# Mutating a helical minibinder against a Lactobacillus SMI1/KNR4 family protein

A tryptophan, the only one in the target, sits in a loop at this binding site, among acidic side chains and hydrophobic patches. The target is an SMI1/KNR4 family protein from an unclassified Lactobacillus, possibly just one domain of it.

Target sequence: MIEFVHLKINPSFDNKYVFAECFFQFGDVVIGDPDVRVLADSLKLSFDDAILRLNHQDNIFCNEENLVNQLSILSEDVLKNTVLPTCIESFDGDIGFFIYYNKQEFLVIKAWGTEDFMFIQMSKADYLKQLEQAVKEL

Starting binder, 84 residues: GFAEKLRRVVGEFRAHAERKDDEFMEQVLEEAGVESPLELTIARGYFRIFHRAPSRLPEFQERIARVLRRHGDDEKARALLAAV

Computed backbone of the complex, before any changes:
Amino acid sequence: MIEFVHLKINPSFDNKYVFAECFFQFGDVVIGDPDVRVLADSLKLSFDDAILRLNHQDNIFCNEENLVNQLSILSEDVLKNTVLPTCIESFDGDIGFFIYYNKQEFLVIKAWGTEDFMFIQMSKADYLKQLEQAVKEL
Amino acid sequence: GFAEKLRRVVGEFRAHAERKDDEFMEQVLEEAGVESPLELTIARGYFRIFHRAPSRLPEFQERIARVLRRHGDDEKARALLAAV
């Protein structure tokens, strides 16, 4: 189990707003920008939305023949299909999808400004659990 | 006010859309008088969404406005939504 959520919370004693910095790290693969500061409440809403979206998605099955086409179809409606937090500057521009490939679960990620998807073997249940844990800290 | 600052900042980002570097962003914020941590965070967010996911700007705005209203800053939320 890869613990991938990296979250820093910056409270302010005389300010009613709390700030956060967040990124995901999967071994050598980083998604999100650790130098970007956001409103903690906005990040919490983005995580809640991602959890809700992922819980209501159908499974996506890919094979060698249809993988490129399926990723293209998913990319046509990123707002509906992405499993990354959205409408939050930490992650917007980055794309991530869960697929089944060869009966194994993969998180498939493309960072903003890159051309290739990176494949991370990870269960949807583990991904959801770690997002849910991050929400408790926000 | 905040609406005025945000309109100036967004106007400069659009007028110089080829400038994607942080140095430009910070110069625009300084010249517009954006100083508070809240205002800086919101304006930096606009710059990043503008370049990385411009189609999400309306939803980003609504989310920020929702957070502002949750904290009792209804006037600032209204100003933000009107500035764009």
């Amino acid at each position: 189990m890869i613990e991938f959520v990296h979250l820093k919370i910056n409270p302010s004693f005389d300010n009613k707003y709390v700030f956060a910095e967040c990124f995901f790290q999967f071994g050598d693969v980083v998604i999100g920008d650790p130098d970007v500061r956001v409103l903690a409440d906005s990040l919490k809403l983005s995580f809640d939305d991602a959890i809700l979206r992922l819980n209501h998605q159908d499974n996506i099955f890919c094979n060698e023949e249809n993988l490129v086409n399926q990723l293209s179809i998913l990319s046509e409606d990123v707002l509906k299909n992405t499993v990354l937090p959205t409408c939050i500057e930490s992650f917007d521009g980055d794309i991530g999808f869960f697929i089944y490939y060869n009966k194994q679960e993969f998180l498939v990620i493309k960072a903003w400004g890159t051309e290739d998807f990176m494949f991370i073997q990870m269960s949807k249940a583990d991904y959801l659990k770690q997002l849910e844990q991050a929400v408790k800290e926000l | 006010g905040f609406a005025e600052k945000l309109r100036r900042v967004v106007g400069e980002f659009r007028a110089h859309a080829e400038r994607k570097d942080d140095e430009f962003m910070e110069q625009v914020l300084e010249e517009a008088g954006v100083e508070s941590p809240l205002e800086l965070t919101i304006a930096r967010g606009y710059f990043r969404i503008f370049h990385r996911a411009p189609s999400r700007l309306p939803e980003f705005q609504e989310r920020i406005a929702r957070v502002l209203r949750r904290h009792g800053d209804d006037e600032k939320a209204r100003a933000l939504l009107a500035a764009v």

The binder meets the target mainly through helices 3 and 4, and each candidate is a mutation of the best design so far. All structures and binding changes here are computed from predicted interfaces, and none is measured.

## T41W

The binder's Thr41, in helix 3, rests against target Phe19 and Val38. With tryptophan here, the candidate is expected to be a much weaker binder. The indole reaches target Leu39 and Glu89 and hydrogen bonds to Glu89 and the Arg37 backbone, but binder Pro37 loses Phe19. Despite the added contacts, the ring is probably too bulky to let the helix sit well.

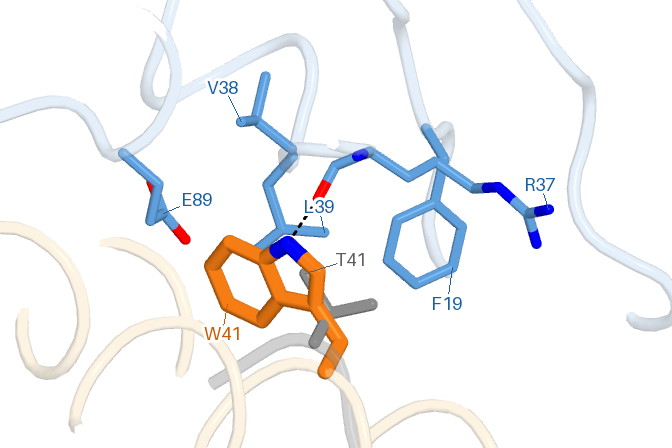
T41W near target Phe19, Val38 and Glu89, with the old side chain gray, the new one orange and target residues blue. Throughout, dashed lines are the polar contacts of just the one model drawn; some don't hold up in repeat predictions, and the text doesn't count them.

## F60W

Phe60, in binder helix 4, lies against target Glu89. The calculation favors tryptophan, and F60W is carried forward. Trp60 keeps the contact and adds a hydrogen bond to Glu89, while binder Ile64 now meets target Leu39. The indole NH likely helps by giving the glutamate a polar partner that phenylalanine cannot supply.

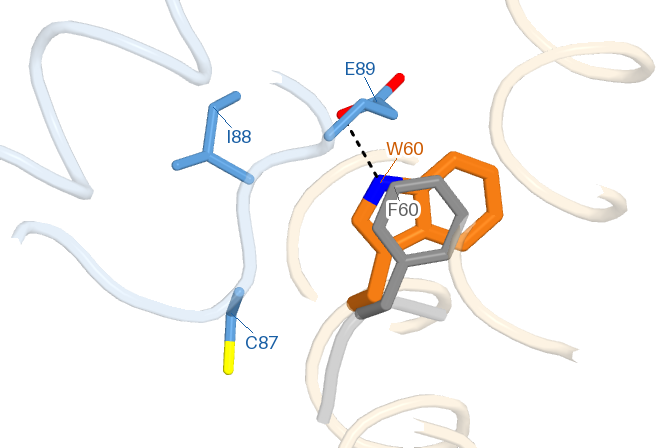
F60W beside target Cys87, Ile88 and Glu89.

## R56F

Binder Arg56, also in helix 4, contacts target Leu79, Thr86 and Cys87 and forms a salt bridge with Asp92. Phenylalanine is strongly disfavored by the calculation. No reliable binding arrangement emerges, so there are no new contacts to interpret. A rigid, uncharged ring may be a poor substitute for a flexible, positive side chain beside this acidic loop.

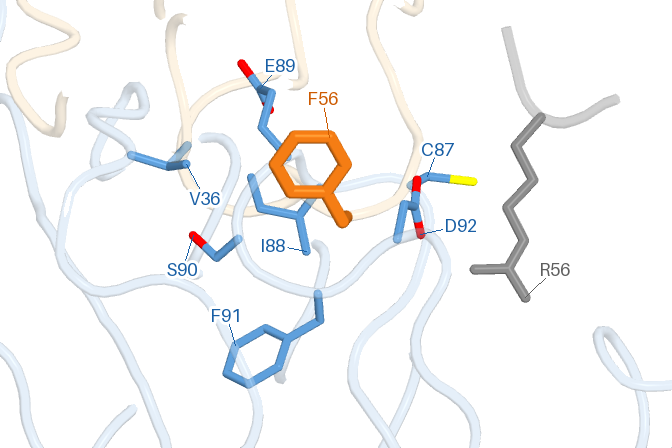
R56F, overlaid on the earlier design's pose, near target Cys87, Glu89 and Asp92.

## R48K

From helix 3, binder Arg48 touches target Asp33, Val36 and Glu89, with a salt bridge to Asp33 and a hydrogen bond to the Glu89 backbone. Lysine leaves predicted binding essentially unchanged, so arginine stays. Lys48 only grazes Val36 and Glu89, but binder Arg52 takes over the salt bridge to Asp33, which may compensate.

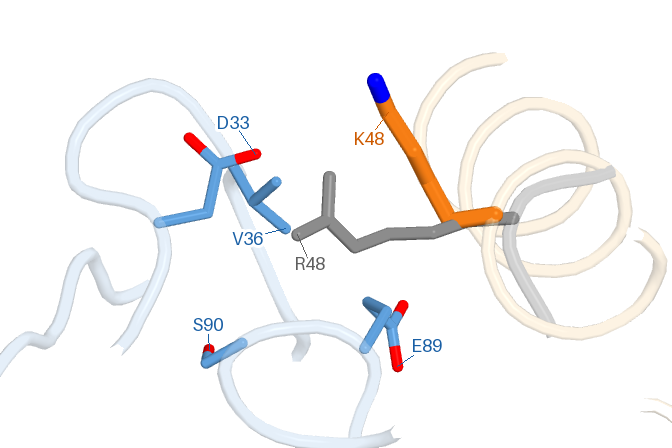
R48K with target Asp33, Val36, Glu89 and Ser90.

## H71M

His71, late in binder helix 4, sits against target Lys16 and Tyr17 and hydrogen bonds to Asp41 and the Lys16 backbone. The calculation has no real preference between methionine and histidine, and His71 is kept. Met71 retains the packing and the hydrogen bond from its own backbone to Lys16. The imidazole's hydrogen bonds disappear, suggesting that they add little beyond what methionine's packing provides.

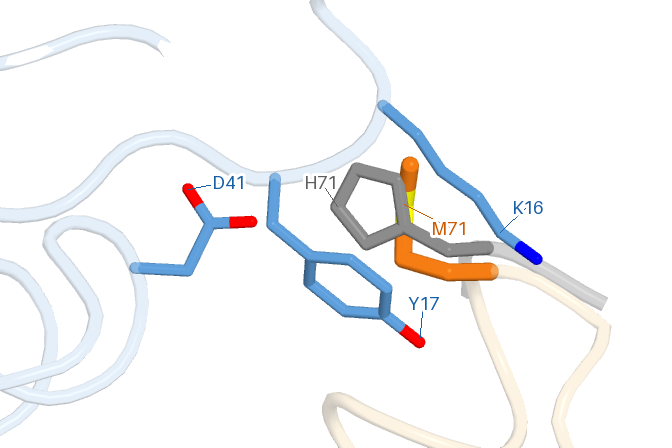
H71M next to target Lys16, Tyr17 and Asp41.

## R48Y

This candidate puts tyrosine in place of binder Arg48, the partner of target Asp33, Val36 and Glu89. It is expected to bind about equally well and is not adopted. Tyr48 lies against Val36 and Glu89, while binder Arg56 slips away from target Thr86. Binder Arg52 again pairs with Asp33, so position 48 apparently need not supply the charge itself.

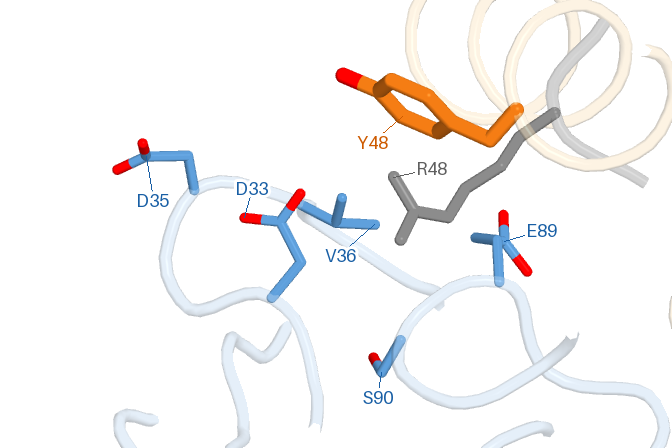
R48Y among target Asp33, Asp35, Val36 and Glu89.

## P37W

Binder Pro37, in helix 3, touches target Phe19. Swapping in tryptophan makes little difference to the calculation, and proline remains. Trp37 keeps Phe19 and adds contact with target Arg37, which also ends up close to binder Arg44. Repulsion between those arginines could cancel any benefit from the larger surface.

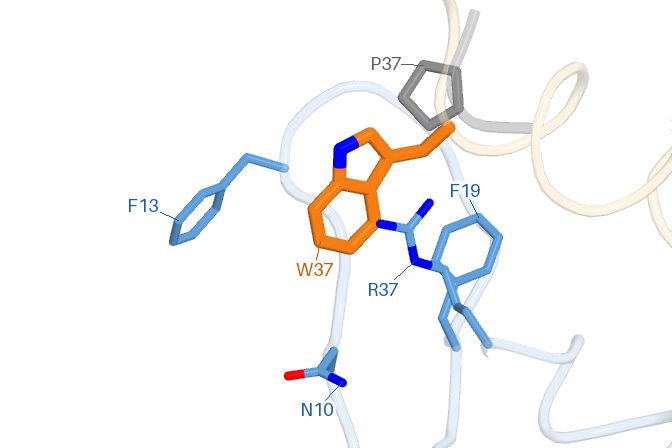
P37W near target Phe13, Phe19 and Arg37.

## I64V

Ile64, in binder helix 4, has been in contact with target Leu39 since F60W. With valine, predicted binding holds steady, and isoleucine is retained. The shorter side chain only brushes target Leu39 and Ser42, and binder Val67 loses Ser42. A slightly looser hydrophobic fit seems tolerable here.

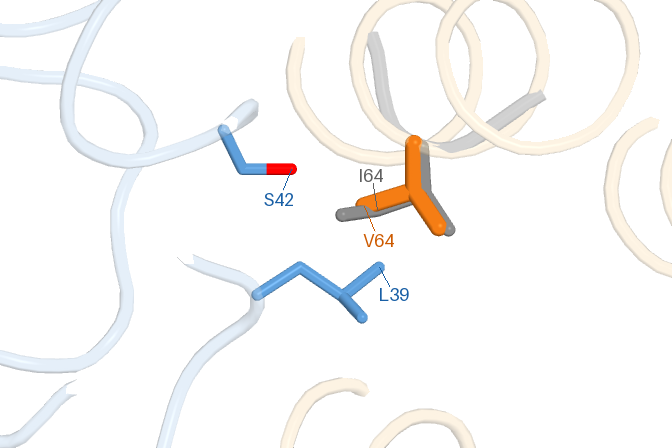
I64V facing target Leu39 and Ser42.

## I64R

The same binder isoleucine, against target Leu39, now becomes arginine. A much weaker binder is expected, and the model cannot place it on the target with confidence. Since valine is tolerated, the trouble probably lies in forcing a long, charged side chain into a hydrophobic spot.

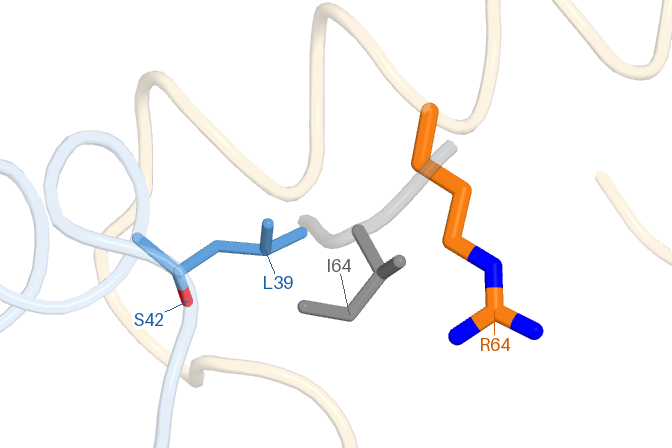
I64R, superimposed on the earlier design's pose, with target Leu39 and Ser42.

## A53N

Binder Ala53, in the loop between helices 3 and 4, touches target Asp92. Asparagine is neither favored nor disfavored, so alanine stays. Asn53 adds a hydrogen bond to Asp92, but binder Arg56 loses both its salt bridge to that aspartate and its contact with Thr86. This looks like an even trade between partners for one carboxylate.

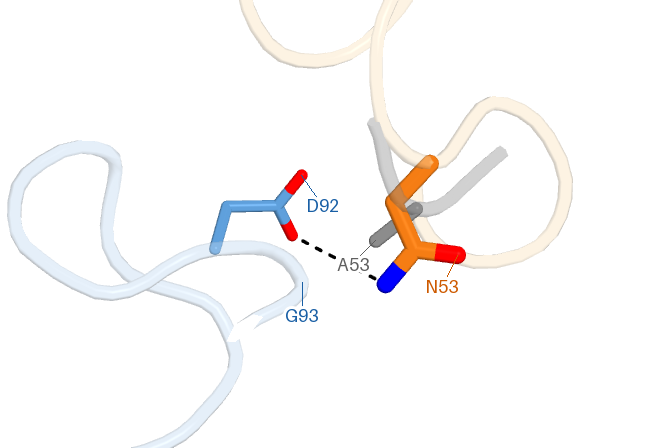
A53N beside target Asp92 and Gly93.

## R52Y

Arg52, at the end of binder helix 3, lies against target Trp112. The calculation strongly disfavors tyrosine. Tyr52 still meets Trp112, but binder Ile49 loses target Asp92, and binder Arg48 loses its packing with Asp33 and its hydrogen bond to the Glu89 backbone.

Those Arg48 contacts are dispensable in other candidates, so they are unlikely to be the whole explanation. Arginine may suit this spot because it can form a cation–π interaction with the indole while offering a positive charge to the acidic surroundings.

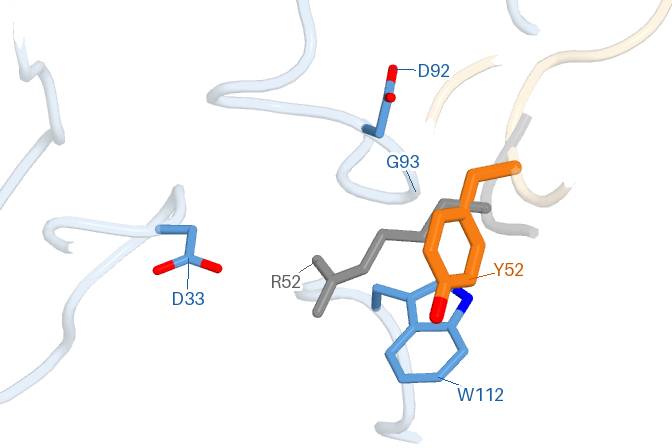
R52Y with target Trp112, Asp33 and Asp92.

## G45F

Binder Gly45, in helix 3, makes only glancing contact with target Glu89. Phenylalanine is expected to make a far weaker binder, and no dependable complex is predicted. The glycine probably lets the helix approach the target closely, leaving no room for a ring.

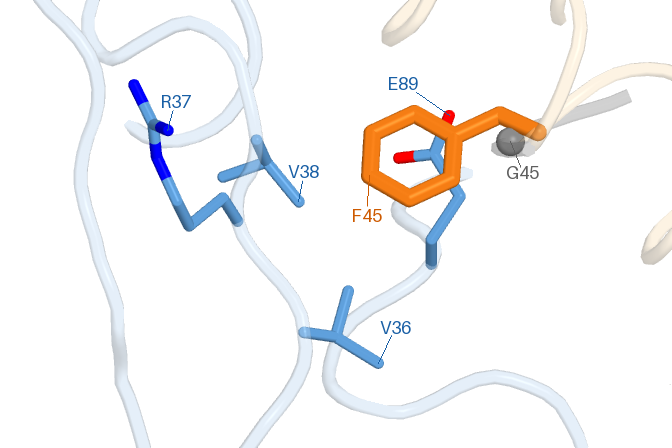
G45F near target Val36, Arg37, Val38 and Glu89.

## R63F

In helix 4, binder Arg63 contacts target Ser42 and Leu45, forms a salt bridge with Asp49 and hydrogen bonds to the Thr86 backbone. Phenylalanine is disfavored by the calculation. Phe63 lies against Leu45 and Cys87 but makes no polar bonds.

Elsewhere, binder Trp60 gains target Cys87, binder Arg56 trades its Asp92 salt bridge for a hydrogen bond to Thr86, and binder Val67 loses Ser42. The ring likely leaves nearby hydroxyls and backbone groups without a suitable partner.

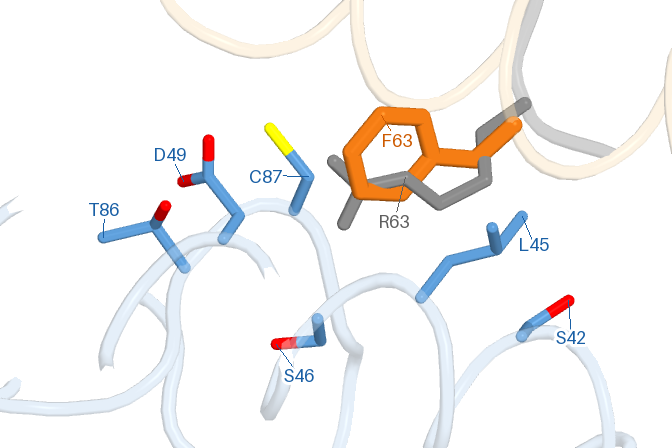
R63F amid target Ser42, Leu45, Asp49, Thr86 and Cys87.

## D73M

Asp73, in the binder loop after helix 4, forms a salt bridge with target Lys16 and a hydrogen bond with Tyr17. With methionine, the candidate is expected to be a much weaker binder. Met73 touches Tyr17 but makes neither polar interaction.

Binder Leu68 also loses Tyr17, and farther off, binder Arg48 and Arg56 lose their respective contacts with the target's Glu89 backbone and Thr86. The carboxylate appears to anchor this end of the interface in a way that a hydrophobic side chain cannot.

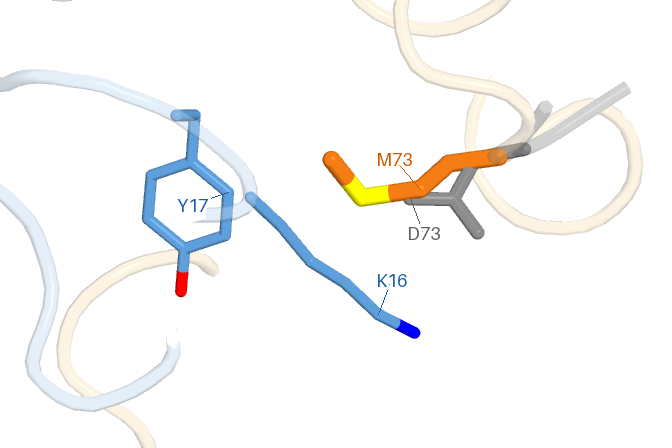
D73M next to target Lys16 and Tyr17.

## R63Q

Here glutamine replaces binder Arg63, with its contacts to target Ser42 and Leu45, salt bridge to Asp49 and hydrogen bond to the Thr86 backbone. The candidate is expected to be a stronger binder, and R63Q joins F60W in the best design so far.

Gln63 hydrogen bonds to target Ser42 and Ser46 and to the backbones of Ser42 and Cys87, while still touching Leu45. The salt bridge is gone, and binder Glu59 draws back from Cys87. Taken with the phenylalanine result, this suggests that well-matched hydrogen bonding matters more here than charge. An amide can both donate and accept, which suits the serines.

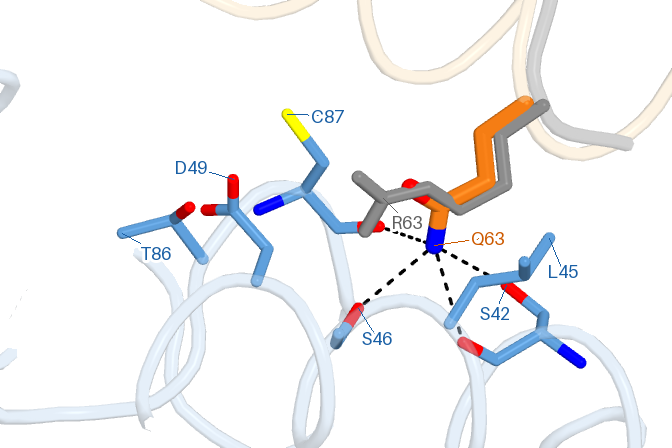
R63Q with target Ser42, Leu45, Ser46 and Cys87.

## R48A

Alanine removes most of binder Arg48, which still reaches target Asp33, Val36 and Glu89. Predicted binding hardly moves, and the mutation is not kept. Ala48 touches only Glu89. Binder Arg52 now hydrogen bonds to the target's Glu89 and Ser90 backbones, and the backbone of binder His51 bonds to Trp112. As with lysine and tyrosine, neighbors seem to make up for the missing arginine.

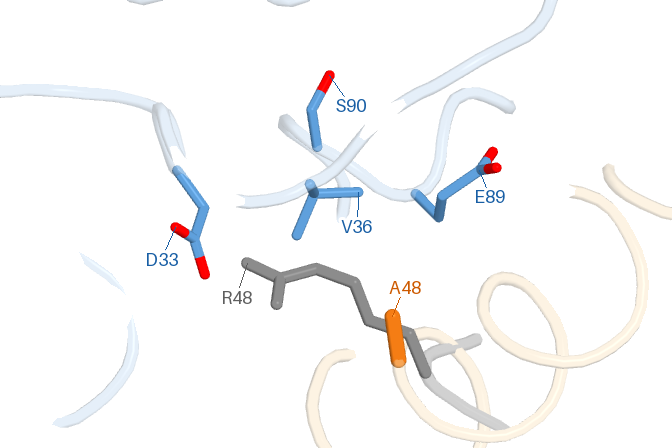
R48A near target Asp33, Val36, Glu89 and Ser90.

## E59K

Binder Glu59, in helix 4, now only skims target Leu79 and Cys87. The calculation is indifferent to reversing its charge, so glutamate stays. Lys59 settles against Cys87 and binder Arg66 touches target Leu45, but no salt bridge forms. The position is probably too peripheral for its charge to matter much.

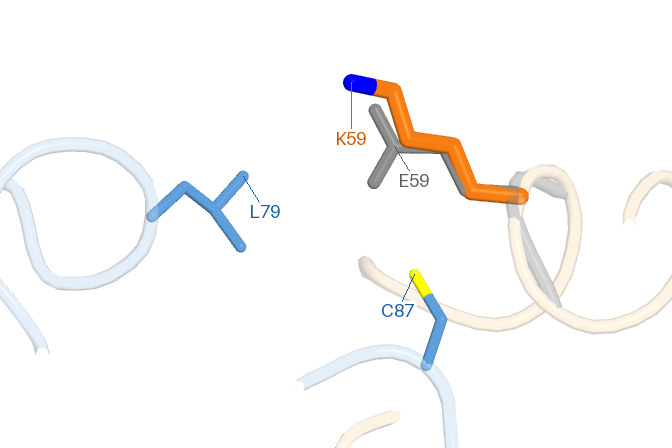
E59K beside target Leu79 and Cys87.

## The resulting design

The best design overall is F60W+R63Q. It is expected to be a stronger binder than the starting design, and its interface is predicted with confidence.

Final sequence: GFAEKLRRVVGEFRAHAERKDDEFMEQVLEEAGVESPLELTIARGYFRIFHRAPSRLPEWQEQIARVLRRHGDDEKARALLAAV

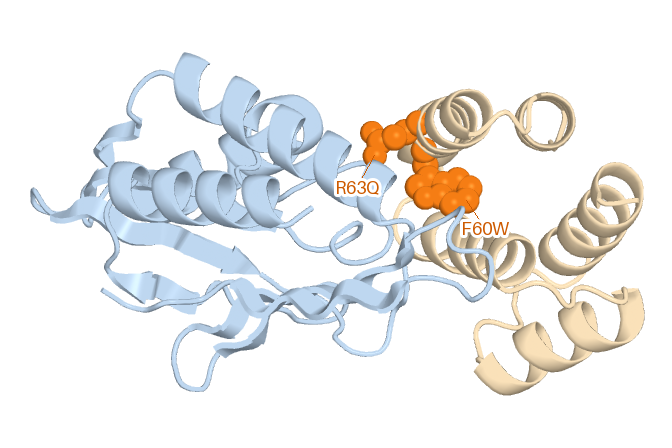
The whole final complex, with the target pale blue, the binder pale orange and the side chains of F60W+R63Q as orange spheres.

## What this target wants from a binder

In helix 4, the predictions favor side chains with well-placed hydrogen bonding groups: tryptophan at binder position 60 for target Glu89, and glutamine at 63 for target Ser42, Ser46 and the Cys87 backbone. They also favor keeping the binder's charged anchors, with Arg52 against target Trp112, Arg56 by Asp92, and Asp73 facing Lys16 and Tyr17.

Binder position 64 suits a branched hydrophobic residue near target Leu39, while positions 41 and 45 do best with the small threonine and glycine already there. Positions 37, 48, 53, 59 and 71 accept the substitutions tried without a predicted gain.

The predictions argue against large rings at binder positions 41 and 45, arginine at 64, phenylalanine at 63, and aromatic or hydrophobic replacements for the charged anchors.